The target is an anti-sigma regulatory factor, a Ser/Thr protein kinase from Actinoplanes, or possibly one domain of it. Its site is mostly helical, with a hydrophobic patch bordered by acidic and basic side chains.

Target sequence: MKRRPPGTIEGMTVWKVWRPPPVDEHIAAWTIDEPPGLQSLRAALLRAVADRADFVAADTEDLAERLVIVATELAGNALRHSRPPTVVALLRSDGHLVLDVLDNDPRSAPTVERRAPGAGGLGLQLTERLAQEVGWYATDGGKHVWAMFSLSGS

Starting binder, a 78-residue miniprotein: MKEHSDWEKEELAFAIVSAVRLSKRYGFEKDELLSLAKSKLDEYGGFSRKQAIDAVKDNFKEYKEEVKEAIKVLKELF

All structures and binding effects here come from computation rather than experiment. Each step swaps binder residues and is compared with the reference, the best design so far, which carries forward unless replaced.

## Step 1

What follows from swapping lysine 40 to methionine and glutamate 43 to glutamine? On the binder's second helix, these form salt bridges with target Glu73 and Arg80, respectively.

Prediction: The pair is strongly damaging. Met40 finds no steady partner, and Gln43 keeps only a hydrogen bond to target Arg80. Losing two charge pairs probably explains it.

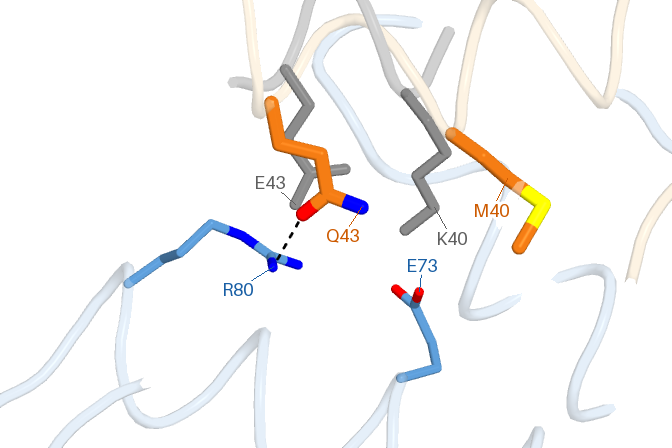
Lysine 40 to methionine and glutamate 43 to glutamine near target Glu73 and Arg80, with old side chains gray, new ones orange and target residues blue. Dashes in these pictures mark polar contacts in a single prediction; the discussion ignores those that don't recur across predictions.

## Step 2

Binder Glu10, on the first helix, contacts target Gln39 and Arg42; Arg21 lies against target Glu65, and Ser39 against target Leu122. How do glutamate 10 to proline, arginine 21 to lysine and serine 39 to asparagine fare?

Prediction: They are damaging. Lys21 pairs with target Glu65 and Asn39 still meets target Leu122, but Pro10 loses a hydrogen bond and a salt bridge. Proline may also strain the helix.

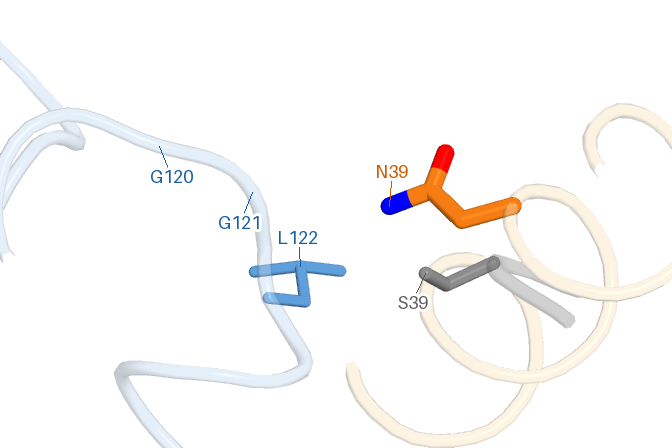
Serine 39 to asparagine, with target Gly120, Gly121 and Leu122.

## Step 3

What about arginine 25 to phenylalanine with glutamate 32 to valine? Binder Arg25 bridges to target Asp59, Asp62 and Glu65, and Glu32 to target Arg129.

Prediction: The damage is large. Phe25 merely rests on target Asp62, and Val32 hardly reaches target Arg129. The acidic cluster probably needs a positive partner.

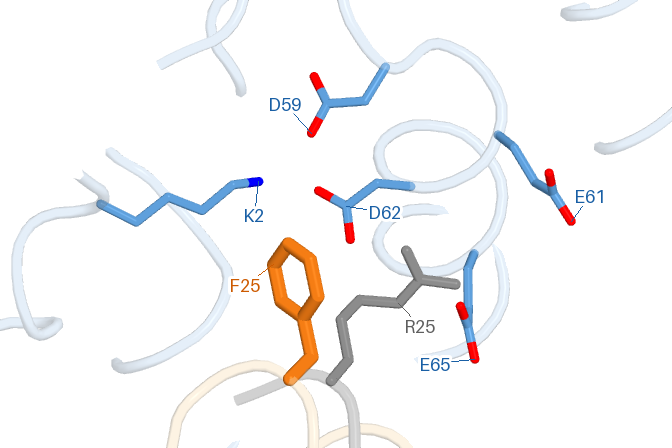
Arginine 25 to phenylalanine, with target Asp59, Glu61, Asp62 and Glu65.

## Step 4

Binder Glu11 contacts target Leu38 and Arg42, while Phe28, in a loop, and Glu32 both meet target Arg129. What comes of glutamate 11 to alanine, phenylalanine 28 to alanine and glutamate 32 to glutamine?

Prediction: These are strongly damaging. No reliable binding arrangement emerges, so the new contacts are unknown. Removing partners of two target arginines at once may be responsible.

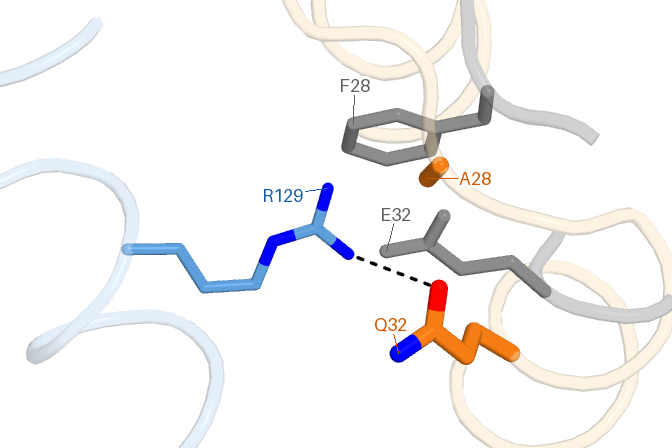
Glutamate 32 to glutamine and phenylalanine 28 to alanine, with target Arg129.

## Step 5

How do phenylalanine 28 to aspartate and glutamate 32 to alanine compare? The old residues, respectively, lie against and form a salt bridge with target Arg129.

Prediction: The pair is tolerated, with little change, and the reference stays. Ala32 loses contact, but Asp28 takes over the salt bridge, suggesting that the acid can come from either position.

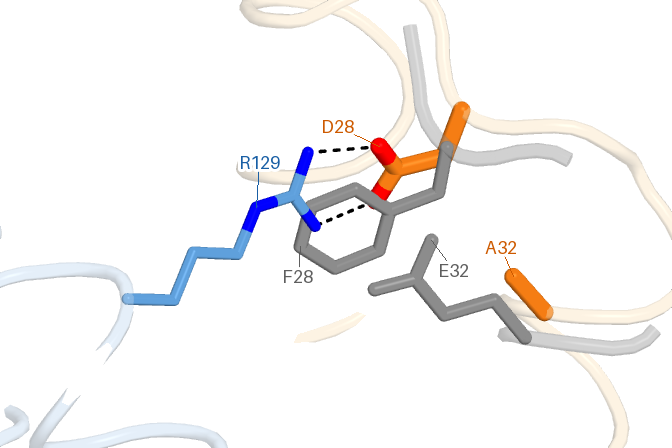
Glutamate 32 to alanine and phenylalanine 28 to aspartate, with target Arg129.

## Step 6

What happens with glutamate 11 to aspartate, serine 18 to valine and tyrosine 26 to arginine? These first-helix residues meet target Leu38 and Arg42, Ile69, and Leu130, respectively.

Prediction: They are heavily damaging, and the binder shifts. Val18 keeps its contact, but Asp11 lands near target Glu73. Arg26 pairs with target Asp62 yet crowds target Arg66. Repulsion at both places may contribute.

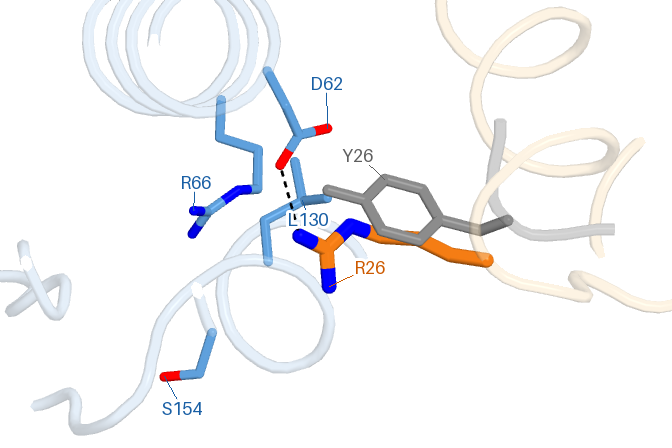
Tyrosine 26 to arginine, with target Asp62, Arg66 and Leu130.

## Step 7

Binder Trp7 covers target Pro35 and Pro36, and Tyr26 leans on target Leu130. What do tryptophan 7 to methionine and tyrosine 26 to lysine do?

Prediction: The effect is strongly damaging. The binder moves, Met7 reaches only target Pro35, and Lys26 has no lasting contact. Rings may anchor these nonpolar spots better than flexible chains.

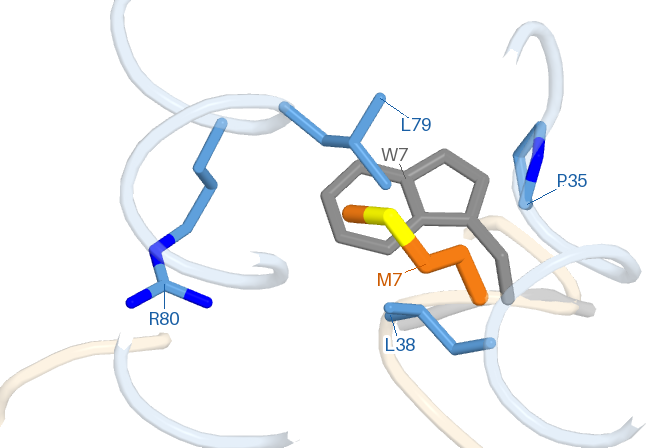
Tryptophan 7 to methionine, with the old binder overlaid on the new pose, near target Pro35, Leu38, Leu79 and Arg80.

## Step 8

How about alanine 19 to isoleucine, leucine 36 to phenylalanine and asparagine 59 to arginine? Only Leu36, on the second helix, steadily touches the target, at Leu126.

Prediction: The set is advantageous and becomes the reference. Phe36 spreads over target Leu122, Gln125 and Leu126, and binder Phe28 also reaches Leu126. Fuller hydrophobic packing is plausible, although Ile19 and Arg59, still without steady contacts, could act through the binder's fold.

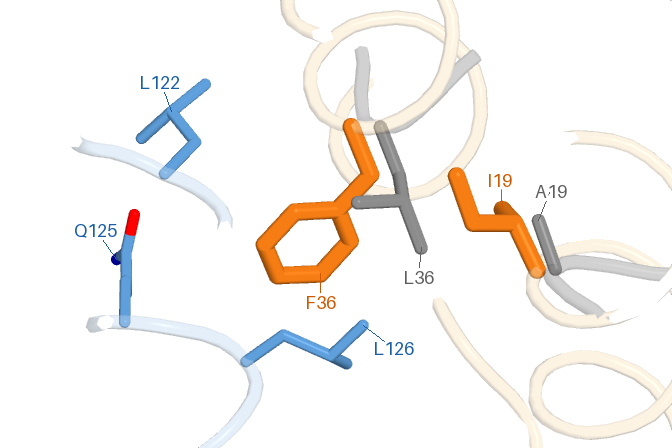
Leucine 36 to phenylalanine and alanine 19 to isoleucine, with target Leu122, Gln125 and Leu126.

## Step 9

Binder Trp7 sits on target Pro35 and Pro36, while binder Asp42 grazes target Gly118. What results from tryptophan 7 to arginine and aspartate 42 to alanine?

Prediction: This is severely damaging. The binder shifts, Arg7 turns to target Gln39, Ala42 makes no steady contact, and Phe14 leaves target Ile69. As in step 7, losing the ring over the prolines may unseat the helix.

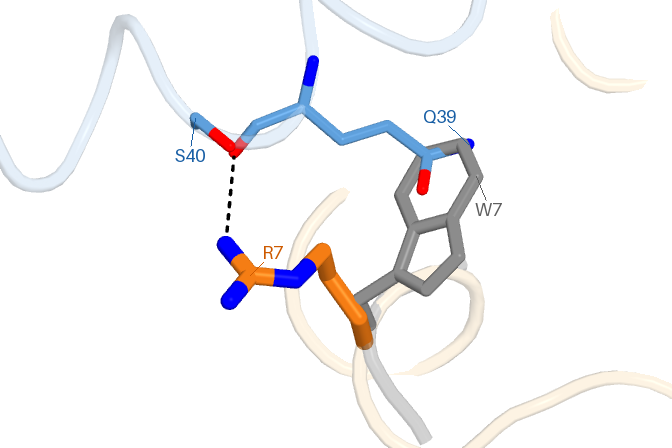
Tryptophan 7 to arginine, with the old binder overlaid on the new pose, near target Gln39 and Ser40.

## Step 10

What of isoleucine 16 to valine and tyrosine 26 to histidine? Binder Ile16 has no steady target contact; Tyr26 now hydrogen-bonds to target Asp62 besides touching Leu130.

Prediction: The pair is advantageous, giving a new reference. His26 keeps both contacts and adds packing against target Arg66 and a backbone hydrogen bond to target Arg129. Phe28 gains target Leu130 and Phe36 target Ile69, though Leu22 leaves target Leu126 and Leu130. The smaller polar ring may fit better, but Val16, though out of contact, could contribute.

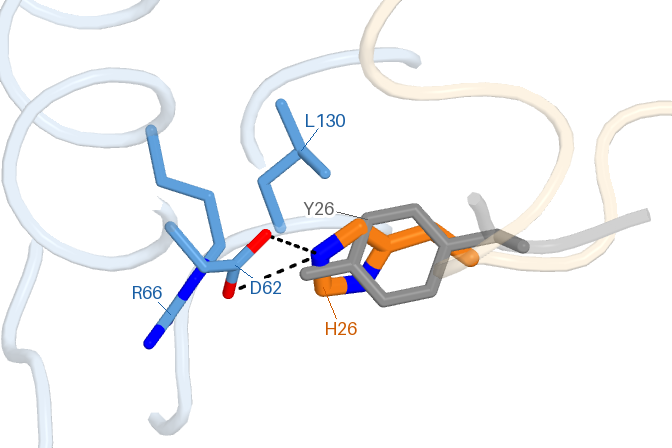
Tyrosine 26 to histidine, with target Asp62, Arg66 and Leu130.

## Step 11

Binder Gly27, in the loop, brushes target Arg129, and Glu43 pairs with target Arg80. How do glycine 27 to isoleucine and glutamate 43 to arginine fare?

Prediction: They are tolerated, roughly matching the reference without replacing it. Ile27 makes a backbone hydrogen bond to target Arg129, while Arg43 lies against target Arg80 despite their like charges. Gains may offset losses, and that salt bridge appears dispensable here.

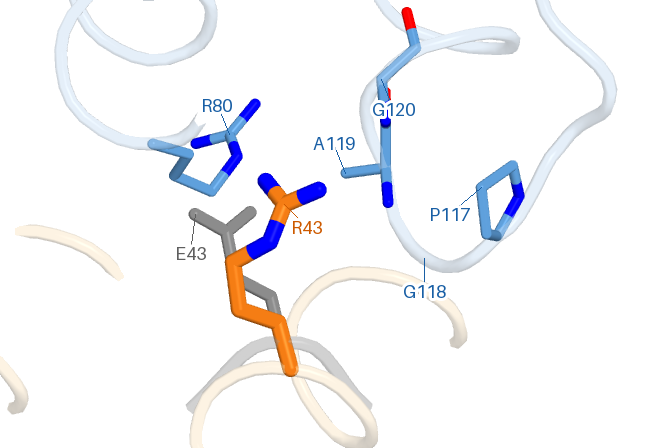
Glutamate 43 to arginine, with target Arg80, Pro117, Gly118, Ala119 and Gly120.

## Step 12

What follows from isoleucine 19 to valine, histidine 26 to tyrosine and phenylalanine 36 to valine? Binder Ile19 skims target Ile69 and Leu126; His26 meets target Asp62, Arg66, Arg129 and Leu130; Phe36 covers target Ile69, Glu73, Leu122 and Leu126.

Prediction: The three are strongly damaging. Tyr26 loses the backbone hydrogen bond, Val19 loses contact, and Val36 scarcely reaches the target leucines. The hydrophobic patch is probably left underfilled.

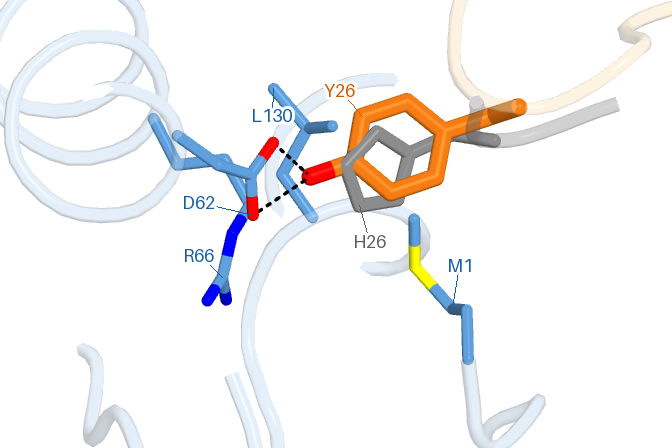
Histidine 26 to tyrosine, with target Asp62, Arg66 and Leu130.

## Step 13

Binder Phe28 lies on target Leu126, Arg129 and Leu130, and binder Asp42 grazes target Pro117 and Gly118. What do phenylalanine 28 to tyrosine and aspartate 42 to asparagine bring?

Prediction: They are damaging. Tyr28 loses target Leu130, His26 loses target Arg66 and Arg129, and Asn42 remains marginal. The added hydroxyl may disturb this corner's packing.

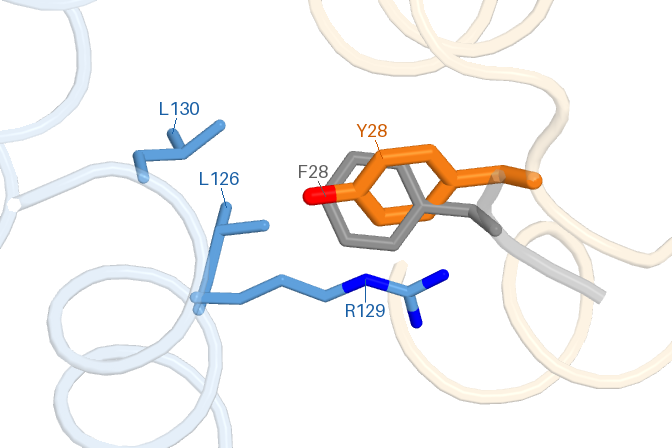
Phenylalanine 28 to tyrosine, with target Leu126, Arg129 and Leu130.

## Step 14

How do glutamate 32 to aspartate and lysine 40 to leucine perform? Binder Glu32 pairs with target Arg129, and Lys40 with target Glu73, close to Arg80.

Prediction: A strongly damaging result follows. Asp32 keeps its salt bridge, but Leu40 hardly touches target Glu73, and Glu10, His26 and Phe28 each lose a contact. As in step 1, the missing positive charge is a likely contributor.

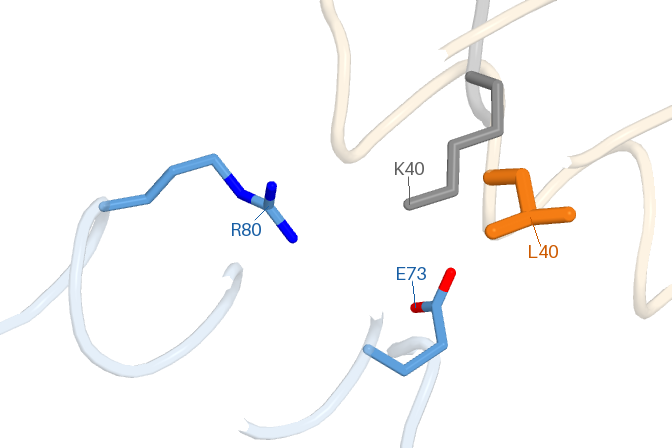
Lysine 40 to leucine, with target Glu73 and Arg80.

## Step 15

What happens on reverting histidine 26 to tyrosine and phenylalanine 36 to leucine? Binder His26 touches target Asp62, Arg66, Arg129 and Leu130, and Phe36 spans target Ile69, Glu73, Leu122 and Leu126.

Prediction: Reversion is damaging. Tyr26 retains only target Asp62 and Leu130, and Leu36 only target Leu122. This suggests that one or both positions contributed to the earlier gains.

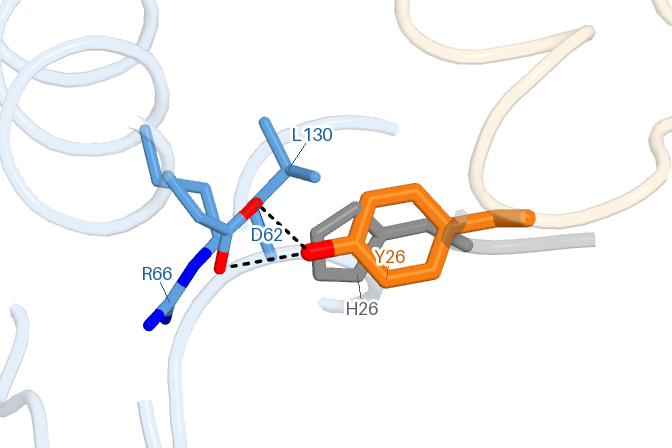
Histidine 26 to tyrosine, with target Asp62, Arg66 and Leu130.

## Step 16

Binder Glu10 and Glu11 both pair with target Arg42, and Arg25 with target Asp59 and Asp62. What about glutamate 10 to glutamine, glutamate 11 to methionine and arginine 25 to lysine?

Prediction: The combination is damaging. Gln10 stays on target Gln39 and Met11 touches target Leu38, Gln39 and Thr72, but neither pairs with Arg42. Lys25 bridges only to target Asp59. Extra packing apparently cannot repay the lost charge pairs.

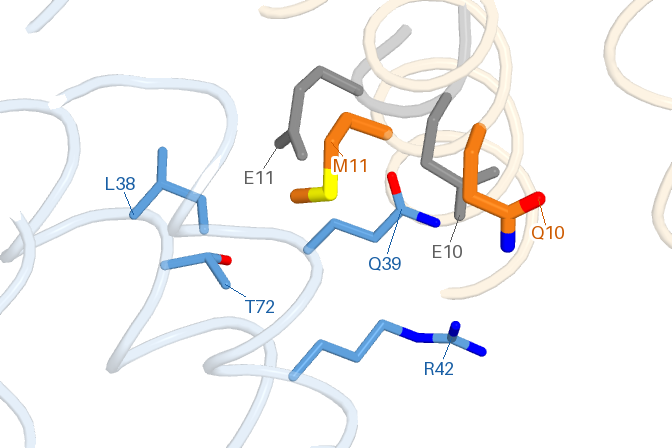
Glutamate 11 to methionine and glutamate 10 to glutamine, with target Leu38, Gln39, Arg42 and Thr72.

## Step 17

What comes of leucine 22 to arginine and lysine 40 to arginine? Binder Leu22 rests on target Glu65 and Ile69, and Lys40 pairs with target Glu73.

Prediction: These swaps are damaging. Arg40 preserves its salt bridge. Arg22 pairs with target Asp62 and Glu65 but approaches target Arg66, and His26 loses its hydrogen bond to Asp62. Repulsion and competition may outweigh the new bridges.

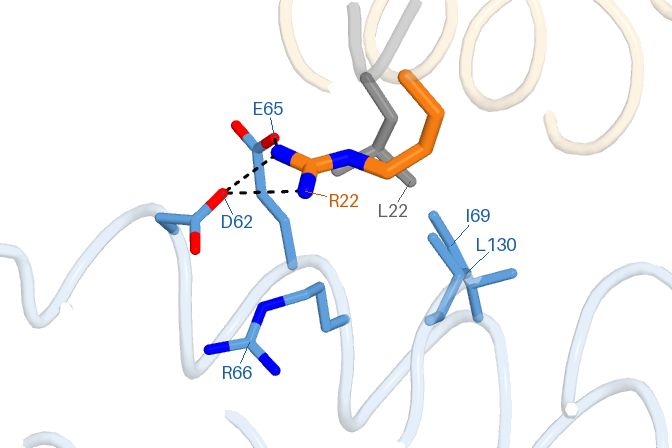
Leucine 22 to arginine, with target Asp62, Glu65, Arg66, Ile69 and Leu130.

## Step 18

Binder Phe36 covers target Ile69, Glu73, Leu122 and Leu126, while Lys40 bridges to Glu73. How do phenylalanine 36 to histidine and lysine 40 to leucine fare?

Prediction: Together they are damaging. His36 keeps only the two target leucines, and Leu40 just brushes target Gly118. Reduced hydrophobic coverage and the lost salt bridge could both matter.

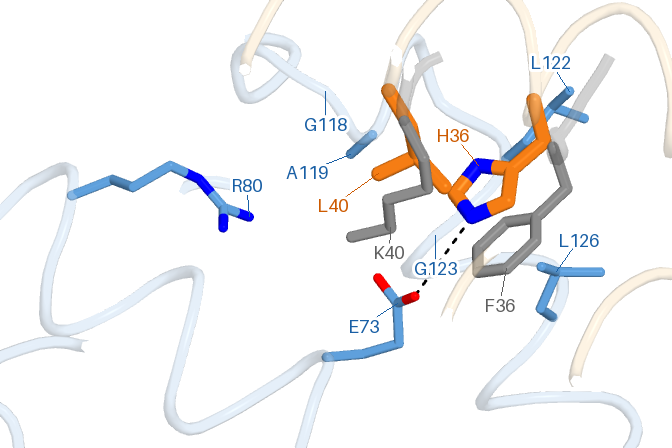
Phenylalanine 36 to histidine and lysine 40 to leucine, with target Glu73, Arg80, Leu122 and Leu126.

## What the predictions favor

The best design comes from step 10 and carries Val16, Ile19, His26, Phe36 and Arg59. It is predicted to bind far better than the starting binder, with a confidently modelled interface.

Final sequence: MKEHSDWEKEELAFAVVSIVRLSKRHGFEKDELLSFAKSKLDEYGGFSRKQAIDAVKDRFKEYKEEVKEAIKVLKELF

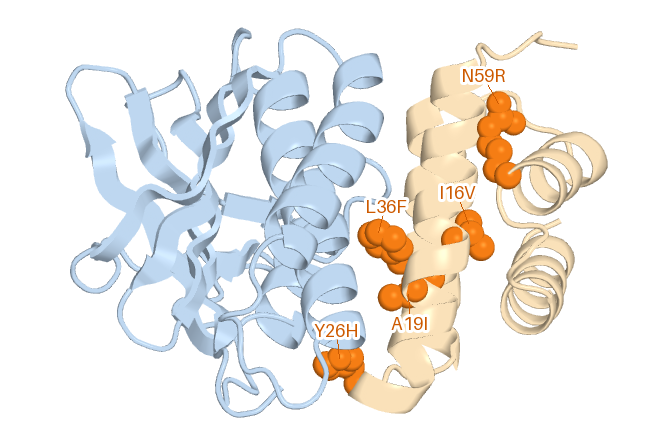
The final complex, with the target pale blue, the binder pale orange and side chains that differ from the start as orange spheres.

Because swaps always came in groups, individual preferences are inferences. The predictions favor large nonpolar side chains on the target's hydrophobic surfaces: binder Trp7 over Pro35 and Pro36, Phe36 across Ile69, Leu122 and Leu126, and Phe28 against Leu126 and Leu130. Binder Phe14, never swapped, covers target Val68, Ile69 and Thr72. At binder position 26, histidine's compact polar ring appears to suit the mixed surface of target Asp62, Arg66 and Leu130.

Around this core, they favor complementary charges: binder glutamates 10 and 11 for target Arg42, Arg25 for target Asp59 and Asp62, a positive residue at 40 for target Glu73, and an acid at 32 for target Arg129, though position 28 supplied it in the starting binder's setting. The charge at binder position 43 seems more negotiable.

They argue against replacing binder Trp7 with a flexible chain, shrinking position 36, making position 25 or 40 nonpolar, and placing long positive side chains at 22 or 26, beside target Arg66.